# An antibody Fv modelled against UPF0102 protein CW354_07245

## The starting interface

The starting design is an antibody Fv that sits across helical turns, a strand and the C-terminal loop of its target, UPF0102 protein CW354_07245 from Parvularculaceae. All structures and binding outcomes here are computed predictions, not experimental measurements.

Target sequence: MTPGAETDRRRRAERGGRRAEFLASLTLMLKGFAILERRFKTPAGEIDLIAKRGPLLVFAKVKARGTADQAVEAVTASARRRIERAAGLFLARRAHLAECVMRYDILAVSGLRVRHKPDAWREGE

Starting design: VH: QVQLVQSGAEVKKPGASVKVSCKASGYTSFIYIMHWVRQAPGQGLEYMGWINPNIGLTNYAQKFQGRVTMTRDTSISTVYMEVRRLRSDDTAVYYCATGGEGRRVWGQGTLVTVSS VL: DIVMTQSPSSLSASVGDRVTITCRASQNIDKYLHWYQHEPGKAPKLLIYAASNLGGGVTSRFSGSGSGTDFTLTISTLQPEDFATYYCLQHHSNPRTFGGGTKVDIK

Predicted complex (target, then binder):
Amino acid sequence: MTPGAETDRRRRAERGGRRAEFLASLTLMLKGFAILERRFKTPAGEIDLIAKRGPLLVFAKVKARGTADQAVEAVTASARRRIERAAGLFLARRAHLAECVMRYDILAVSGLRVRHKPDAWREGE
Amino acid sequence: QVQLVQSGAEVKKPGASVKVSCKASGYTSFIYIMHWVRQAPGQGLEYMGWINPNIGLTNYAQKFQGRVTMTRDTSISTVYMEVRRLRSDDTAVYYCATGGEGRRVWGQGTLVTVSS
Amino acid sequence: DIVMTQSPSSLSASVGDRVTITCRASQNIDKYLHWYQHEPGKAPKLLIYAASNLGGGVTSRFSGSGSGTDFTLTISTLQPEDFATYYCLQHHSNPRTFGGGTKVDIK
Repeated sequence: MTPGAETDRRRRAERGGRRAEFLASLTLMLKGFAILERRFKTPAGEIDLIAKRGPLLVFAKVKARGTADQAVEAVTASARRRIERAAGLFLARRAHLAECVMRYDILAVSGLRVRHKPDAWREGE
Repeated sequence: QVQLVQSGAEVKKPGASVKVSCKASGYTSFIYIMHWVRQAPGQGLEYMGWINPNIGLTNYAQKFQGRVTMTRDTSISTVYMEVRRLRSDDTAVYYCATGGEGRRVWGQGTLVTVSS
Repeated sequence: DIVMTQSPSSLSASVGDRVTITCRASQNIDKYLHWYQHEPGKAPKLLIYAASNLGGGVTSRFSGSGSGTDFTLTISTLQPEDFATYYCLQHHSNPRTFGGGTKVDIK
């Protein structure tokens, strides 16, 4: 395998991920959410999208899966813990946002189709 | 109308643990974070941290990190706050409170006395 | 942690007086400050949220002002039920922190 082939595969995966994130964010915006952050990165973890609609604050994971159930199964316990830690760090200097109703969501993206699983998991459940 | 009812007063020895419950009643009691605040005799109010009972996310003040655990049981609309390795200076009235910005409902307070 | 410094720590006043209490933050907290009233043996009561907005059911004798680092609570005409201790609380950054309190006593 040549180095150029590995680079091209990585670029294609990166473009696919950006397209899925874009479609997920568009879906949330059409549902009335304002997007606060995209690819929010911390030393403890990363959140694909952070969005707000009135008193509701959503921490969303985007997965390339055909159904919401498949996407939920693909989000591991480890991935959930990393998202939870990143949410804590997001709120560290935004303490007023902690007054919002909070939710973890998953968006499953397949082609142009986006399936939204609201309230996909809760900490310790 | 949201109401918060806390568990009763407790007397503990140093080194023990205490777990205070805060039970919510009312239609909207579990959509906002639950705050925990305490007041030692003759002292001001001290913020301890919060738990979001819906998703379980917590935040603890650094002073309490490692000694305090907040949990919830959504089936009975109850939040718990546990303080471990109690010291005499943990003697205080402990309050839970909830509500969105601009609204605050408080529990009645729970006196925890730590004495040898 | 953000340090909240209240002044004065105590004051004596008569019914009918105008009372002013100040709170200073150790860093810019924008408008993210609450004021609480507290009587021993009772739960605290939210008076002012986000620096200047009245809490639910709070009489308009109370008002709040300020932003950034300097904040003021004003009681326009002190009433018998207003003799209590008042606290500011910042909710700009975690952990949330109270000021040291201002006790308002009968003169």

Each chain is numbered sequentially, not by an antibody scheme. Binder residues are marked heavy or light, and unmarked residues belong to the target.

Light CDR3 follows the target from L91 to H96, largely through backbone hydrogen bonds, while light Y32 rests on H96. Light R96 and heavy R104 form salt bridges with E99. Heavy CDR1 covers A98 and V101, and heavy CDR2 gathers around M102 and extends to Y104, R122 and E123. Each variant is made from and compared with the current lead, initially this design.

## Light CDR3 near target A92

The first variant, light N94F, ranks far worse than the starting design. The asparagine hydrogen-bonds to the backbone of L91, and its own backbone bonds to that of A92. With phenylalanine, no reliable binding pose is predicted, so there are no new contacts to interpret. Losing the polar amide or adding bulk may unsettle the loop in this background. The replacement is dropped.

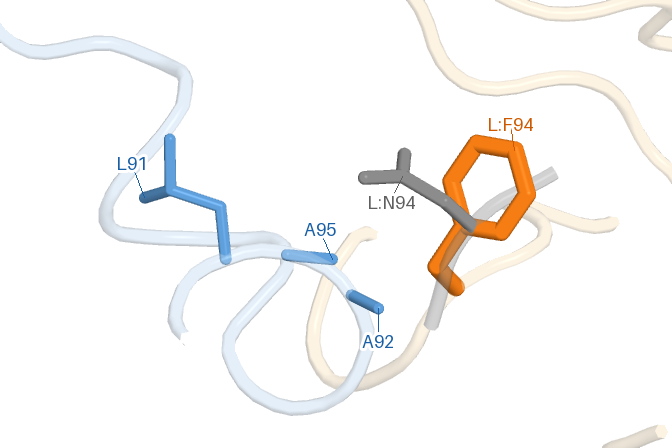
Light N94F is shown with target L91, A92 and A95, with the old side chain in gray, the new one in orange and target residues in blue. Here and below, any dashes link polar atoms that lie close in one sampled model; only those that persist from model to model count as bonds in the text.

With light S93I, one position earlier, predicted affinity increases. Serine and isoleucine both make only glancing contact with A92, R93 and A95, so the contacts do not explain the gain. A β-branched side chain may restrict the loop to a suitable shape. This variant becomes the current lead.

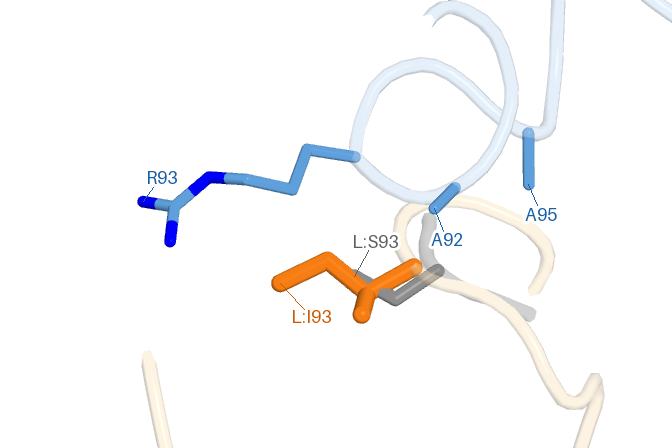
Light S93I is shown beside target A92, R93 and A95.

## The heavy loops along target A98 to Y104

Heavy I33L, in CDR1, ranks far below the current lead. Either isomer lies against A98, but with leucine the nearby heavy W50 no longer packs against M102. Moving the branch point outward preserves hydrophobicity while changing shape, which may be enough to disturb a closely fitted cluster. Isoleucine is retained.

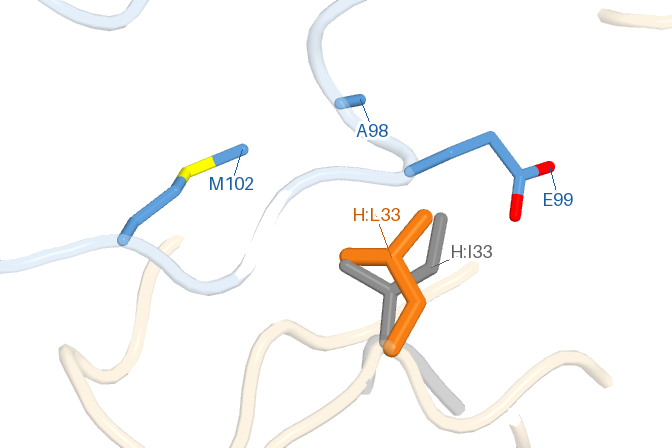
Heavy I33L is shown with target A98, E99 and M102.

Heavy G100F, in CDR3, brings a large decrease in predicted affinity. Glycine only grazes E99, whereas phenylalanine presses against both E99 and P55. Elsewhere, heavy I33 reaches E99, heavy L57 reaches G88 and heavy N52 hydrogen-bonds to the C100 backbone, but heavy W50 again loses M102. The added contacts may fail to offset that loss, or the cost of placing a nonpolar ring against a carboxylate. Glycine stays.

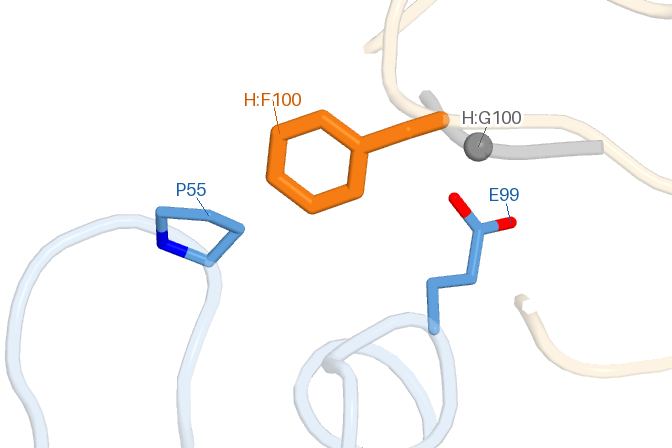
Heavy G100F is shown with target P55 and E99.

The CDR2 variant heavy I55F ranks much worse. Isoleucine fits against M102 and Y104, and its backbone hydrogen-bonds to that of E123. Phenylalanine extends the packing to F59 and R103 but gives up the backbone bond. Heavy R72 gains a salt bridge with E123, heavy L57 meets G88 and light N94 meets A95. Meanwhile, heavy W50 loses its packing with L91 and M102, and heavy N52 also loses M102. The larger ring appears to make its own contacts at the expense of its neighbours, and it is not kept.

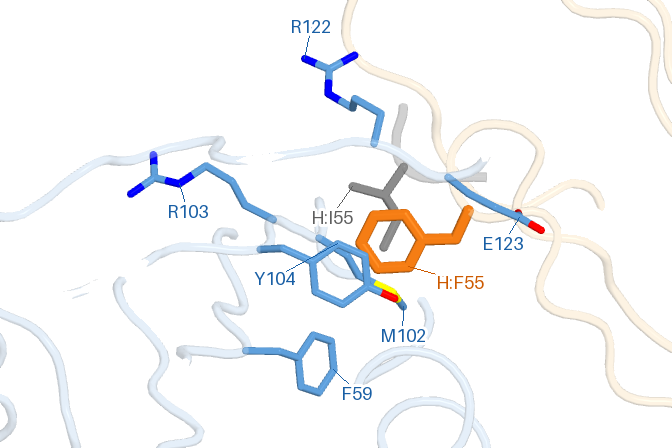
Heavy I55F is shown among target F59, M102, R103, Y104, R122 and E123.

## Light CDR3 along target A92 to E99

Light R96L leaves predicted affinity essentially unchanged. Arginine forms a salt bridge with E99 and a hydrogen bond to the A95 backbone, while leucine merely brushes A95. The heavy chain may compensate: heavy H35 now hydrogen-bonds to E99, heavy I33 packs against it, and heavy N52 bonds to the C100 backbone. This salt bridge thus seems replaceable, although the current lead keeps its arginine.

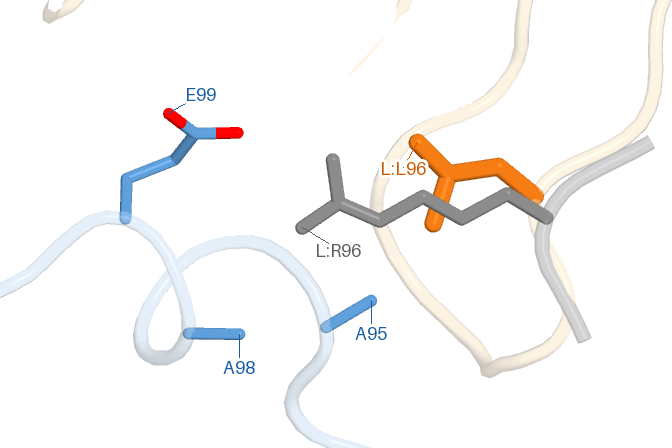
Light R96L is shown with target A95, A98 and E99.

Light H91N ranks better than the current lead. Both residues pack against H96 and share a main-chain hydrogen bond with it, so the contact pattern offers no explanation. A smaller amide may simply fit beside the target histidine more easily than another imidazole does. The current lead becomes light S93I + light H91N.

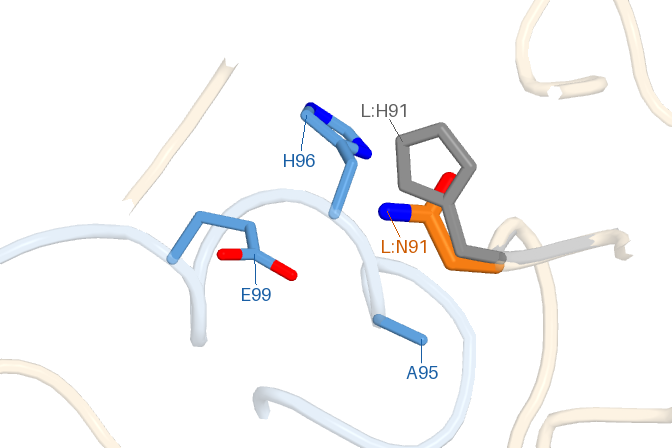
Light H91N is shown with target A95, H96 and E99.

Light N94F, now made on this background, ranks about level with the current lead. Here the asparagine packs against A92 and bonds to it through the backbone, without its earlier hydrogen bond to L91. Phenylalanine preserves these contacts. Heavy L57 gains A87 and heavy N59 bonds to the G88 backbone, while heavy Y32 loses V101 and heavy E101 approaches the like-charged E99.

The contrast with the first variant suggests that tolerance depends on the surrounding loop, perhaps because the amide no longer has a bond to lose. Which of the intervening replacements is responsible cannot be separated. Asparagine remains.

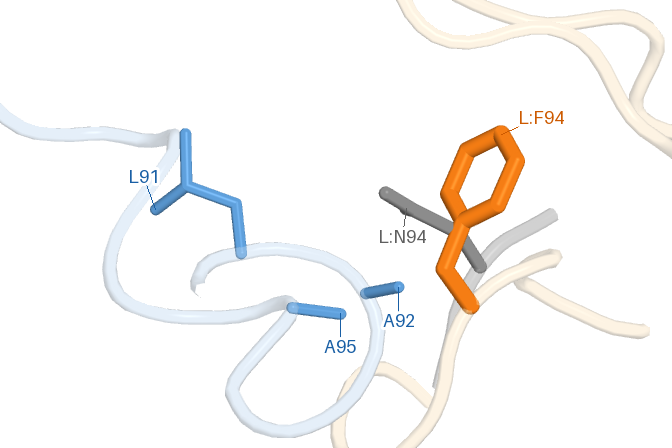
Light N94F is shown beside target L91, A92 and A95.

## The surroundings of target E99 and A95

For heavy Y32R, in CDR1, predicted affinity holds roughly steady. Tyrosine lies against C100 and V101, and arginine exchanges that packing for a hydrogen bond to the E99 backbone. Heavy E101 also comes to rest against E99, bringing negative charges together. The gains and losses plausibly cancel, and the current lead is unchanged.

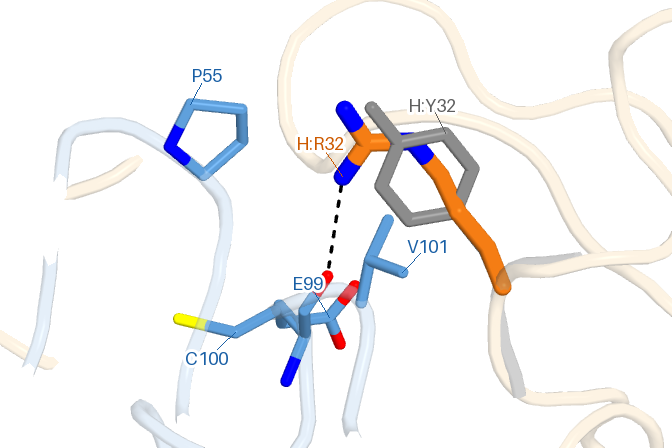
Heavy Y32R is shown with target P55, E99, C100 and V101.

With heavy E101L, in CDR3, predicted affinity decreases sharply. The glutamate scarcely contacts E99, whereas leucine packs against it. Although this removes a possible repulsion, a hydrocarbon side chain may screen the target carboxylate from water without supplying a polar partner. The glutamate could also help to shape its own loop. The contacts do not distinguish these explanations, and the replacement is discarded.

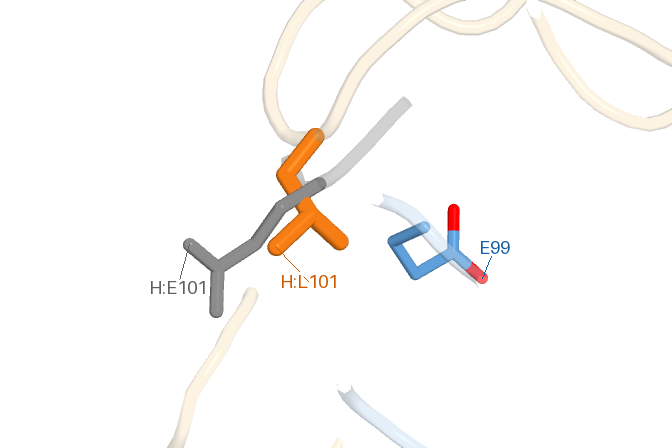
Heavy E101L is shown beside target E99.

Light H92I, in CDR3, ranks worse. Its main-chain hydrogen bond with A95 survives, and the differences lie elsewhere. Light Y32 loses a hydrogen bond to H96, heavy N54 loses its bond to the M102 backbone, and heavy N52 no longer packs against M102. New packing of heavy N54 with R122, and of heavy L57 with A87 and G88, apparently does not compensate. The pattern suggests a shift in how the whole Fv sits. Histidine is kept.

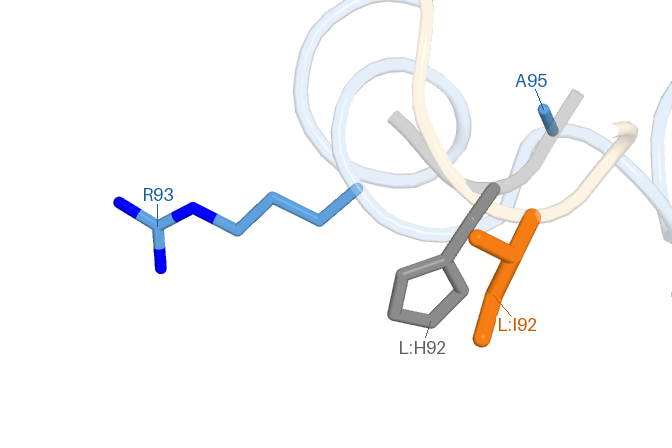
Light H92I is shown with target R93 and A95.

## Heavy CDR1, heavy CDR2 and light CDR3

Heavy F30Q makes no appreciable difference to the ranking. Neither residue at this CDR1 position holds a persistent contact with the target, which probably explains why an aromatic ring and a polar amide serve equally well. The replacement is not carried forward.

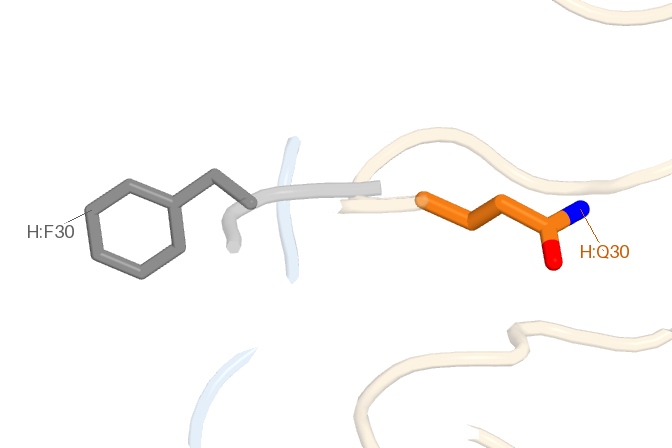
Heavy F30Q is shown with the old binder superimposed on the new pose and no target residue near enough to draw.

Heavy N52S, in CDR2, increases predicted affinity. Asparagine packs against M102, while the shorter serine only skims it. Across the interface, light H92 gains a main-chain hydrogen bond with R94. A smaller polar residue may relieve crowding beside the methionine and let the light chain settle more closely. The replacement joins the current lead.

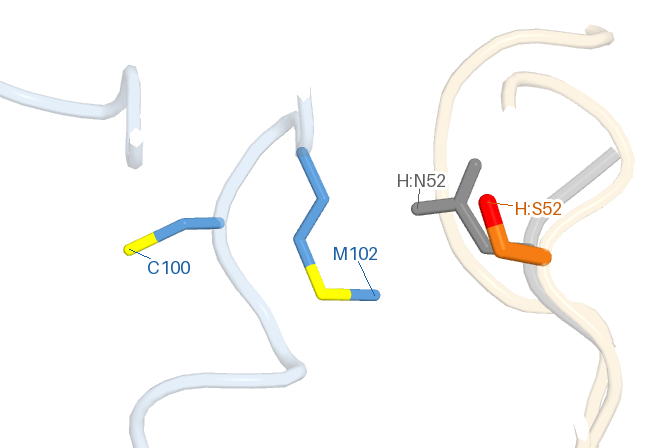
Heavy N52S is shown with target C100 and M102.

Heavy Y32R, repeated on the updated lead, ranks about the same as that lead. Packing against C100 and V101 again gives way to a hydrogen bond with the E99 backbone, and heavy E101 moves against E99. The position appears to accept either kind of interaction in both backgrounds. Tyrosine stays.

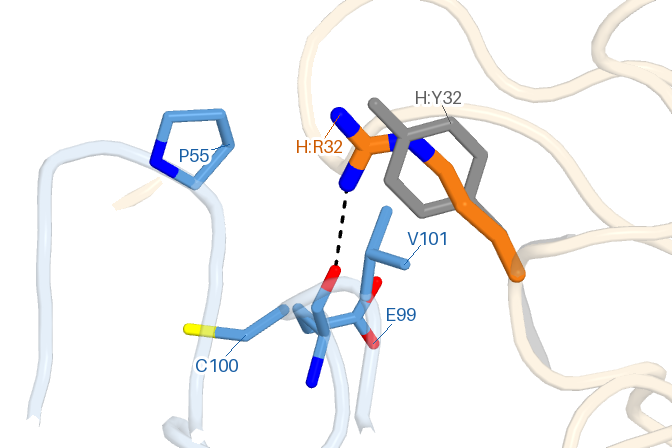
Heavy Y32R is shown beside target P55, E99, C100 and V101.

With light N94V, in CDR3, predicted affinity is about the same. Valine, like asparagine, rests against A92 and keeps the main-chain hydrogen bond to it. Together with the second phenylalanine variant, this suggests that side-chain identity matters little here once light N91 and light I93 are present. The replacement is not adopted.

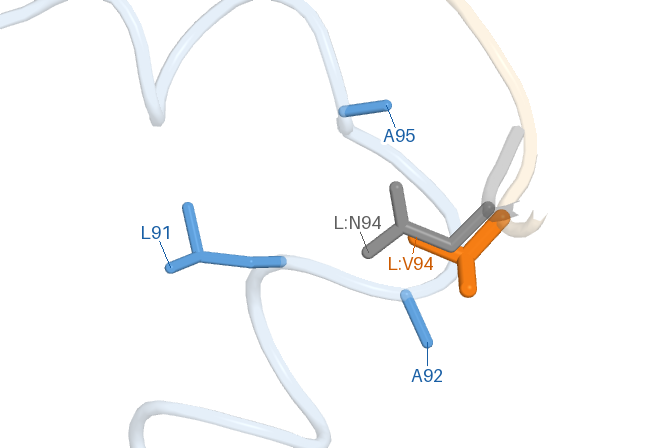
Light N94V is shown with target L91, A92 and A95.

## The interface as a whole

The best design is light S93I + light H91N + heavy N52S. It ranks far better than the starting design, and its interface is predicted with confidence. In this complex, light I93 packs against R93, light Y32 hydrogen-bonds to H96, and the framework residues heavy R72 and heavy T74 bond to the E123 backbone and to E125, respectively.

Final design: VH: QVQLVQSGAEVKKPGASVKVSCKASGYTSFIYIMHWVRQAPGQGLEYMGWISPNIGLTNYAQKFQGRVTMTRDTSISTVYMEVRRLRSDDTAVYYCATGGEGRRVWGQGTLVTVSS VL: DIVMTQSPSSLSASVGDRVTITCRASQNIDKYLHWYQHEPGKAPKLLIYAASNLGGGVTSRFSGSGSGTDFTLTISTLQPEDFATYYCLQNHINPRTFGGGTKVDIK

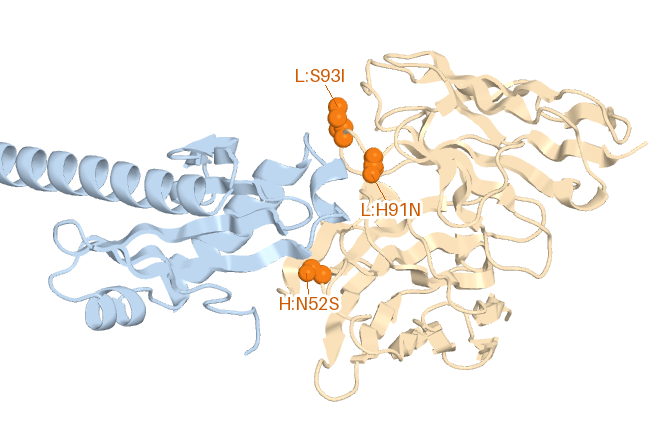
The whole final complex is shown with the target in pale blue, the binder in pale orange and the side chains that differ from the start as orange spheres.

The predictions favor a binder whose light CDR3 pairs its backbone with target A92, R94, A95 and H96. Among the side chains tried, they prefer a compact amide at light 91, histidine over isoleucine at light 92, and a branched hydrophobic residue at light 93. Light 94 accepts valine or phenylalanine in the improved loop, although phenylalanine fares very poorly in the original one.

On the heavy side, they favor a closely fitted cluster around A98, M102 and Y104, with isoleucine at heavy 33 and heavy 55, a small serine at heavy 52, and heavy W50 left in contact with M102. Target E99 appears best suited to polar surroundings, including heavy R104, though its salt bridge with light R96 is dispensable. Heavy 30 and heavy 32 tolerate the polar alternatives tried. The predictions weigh against reshaping or enlarging the heavy-chain isoleucines in that cluster, and against placing bulky nonpolar residues beside E99 at heavy 100 or heavy 101, even where they add contacts.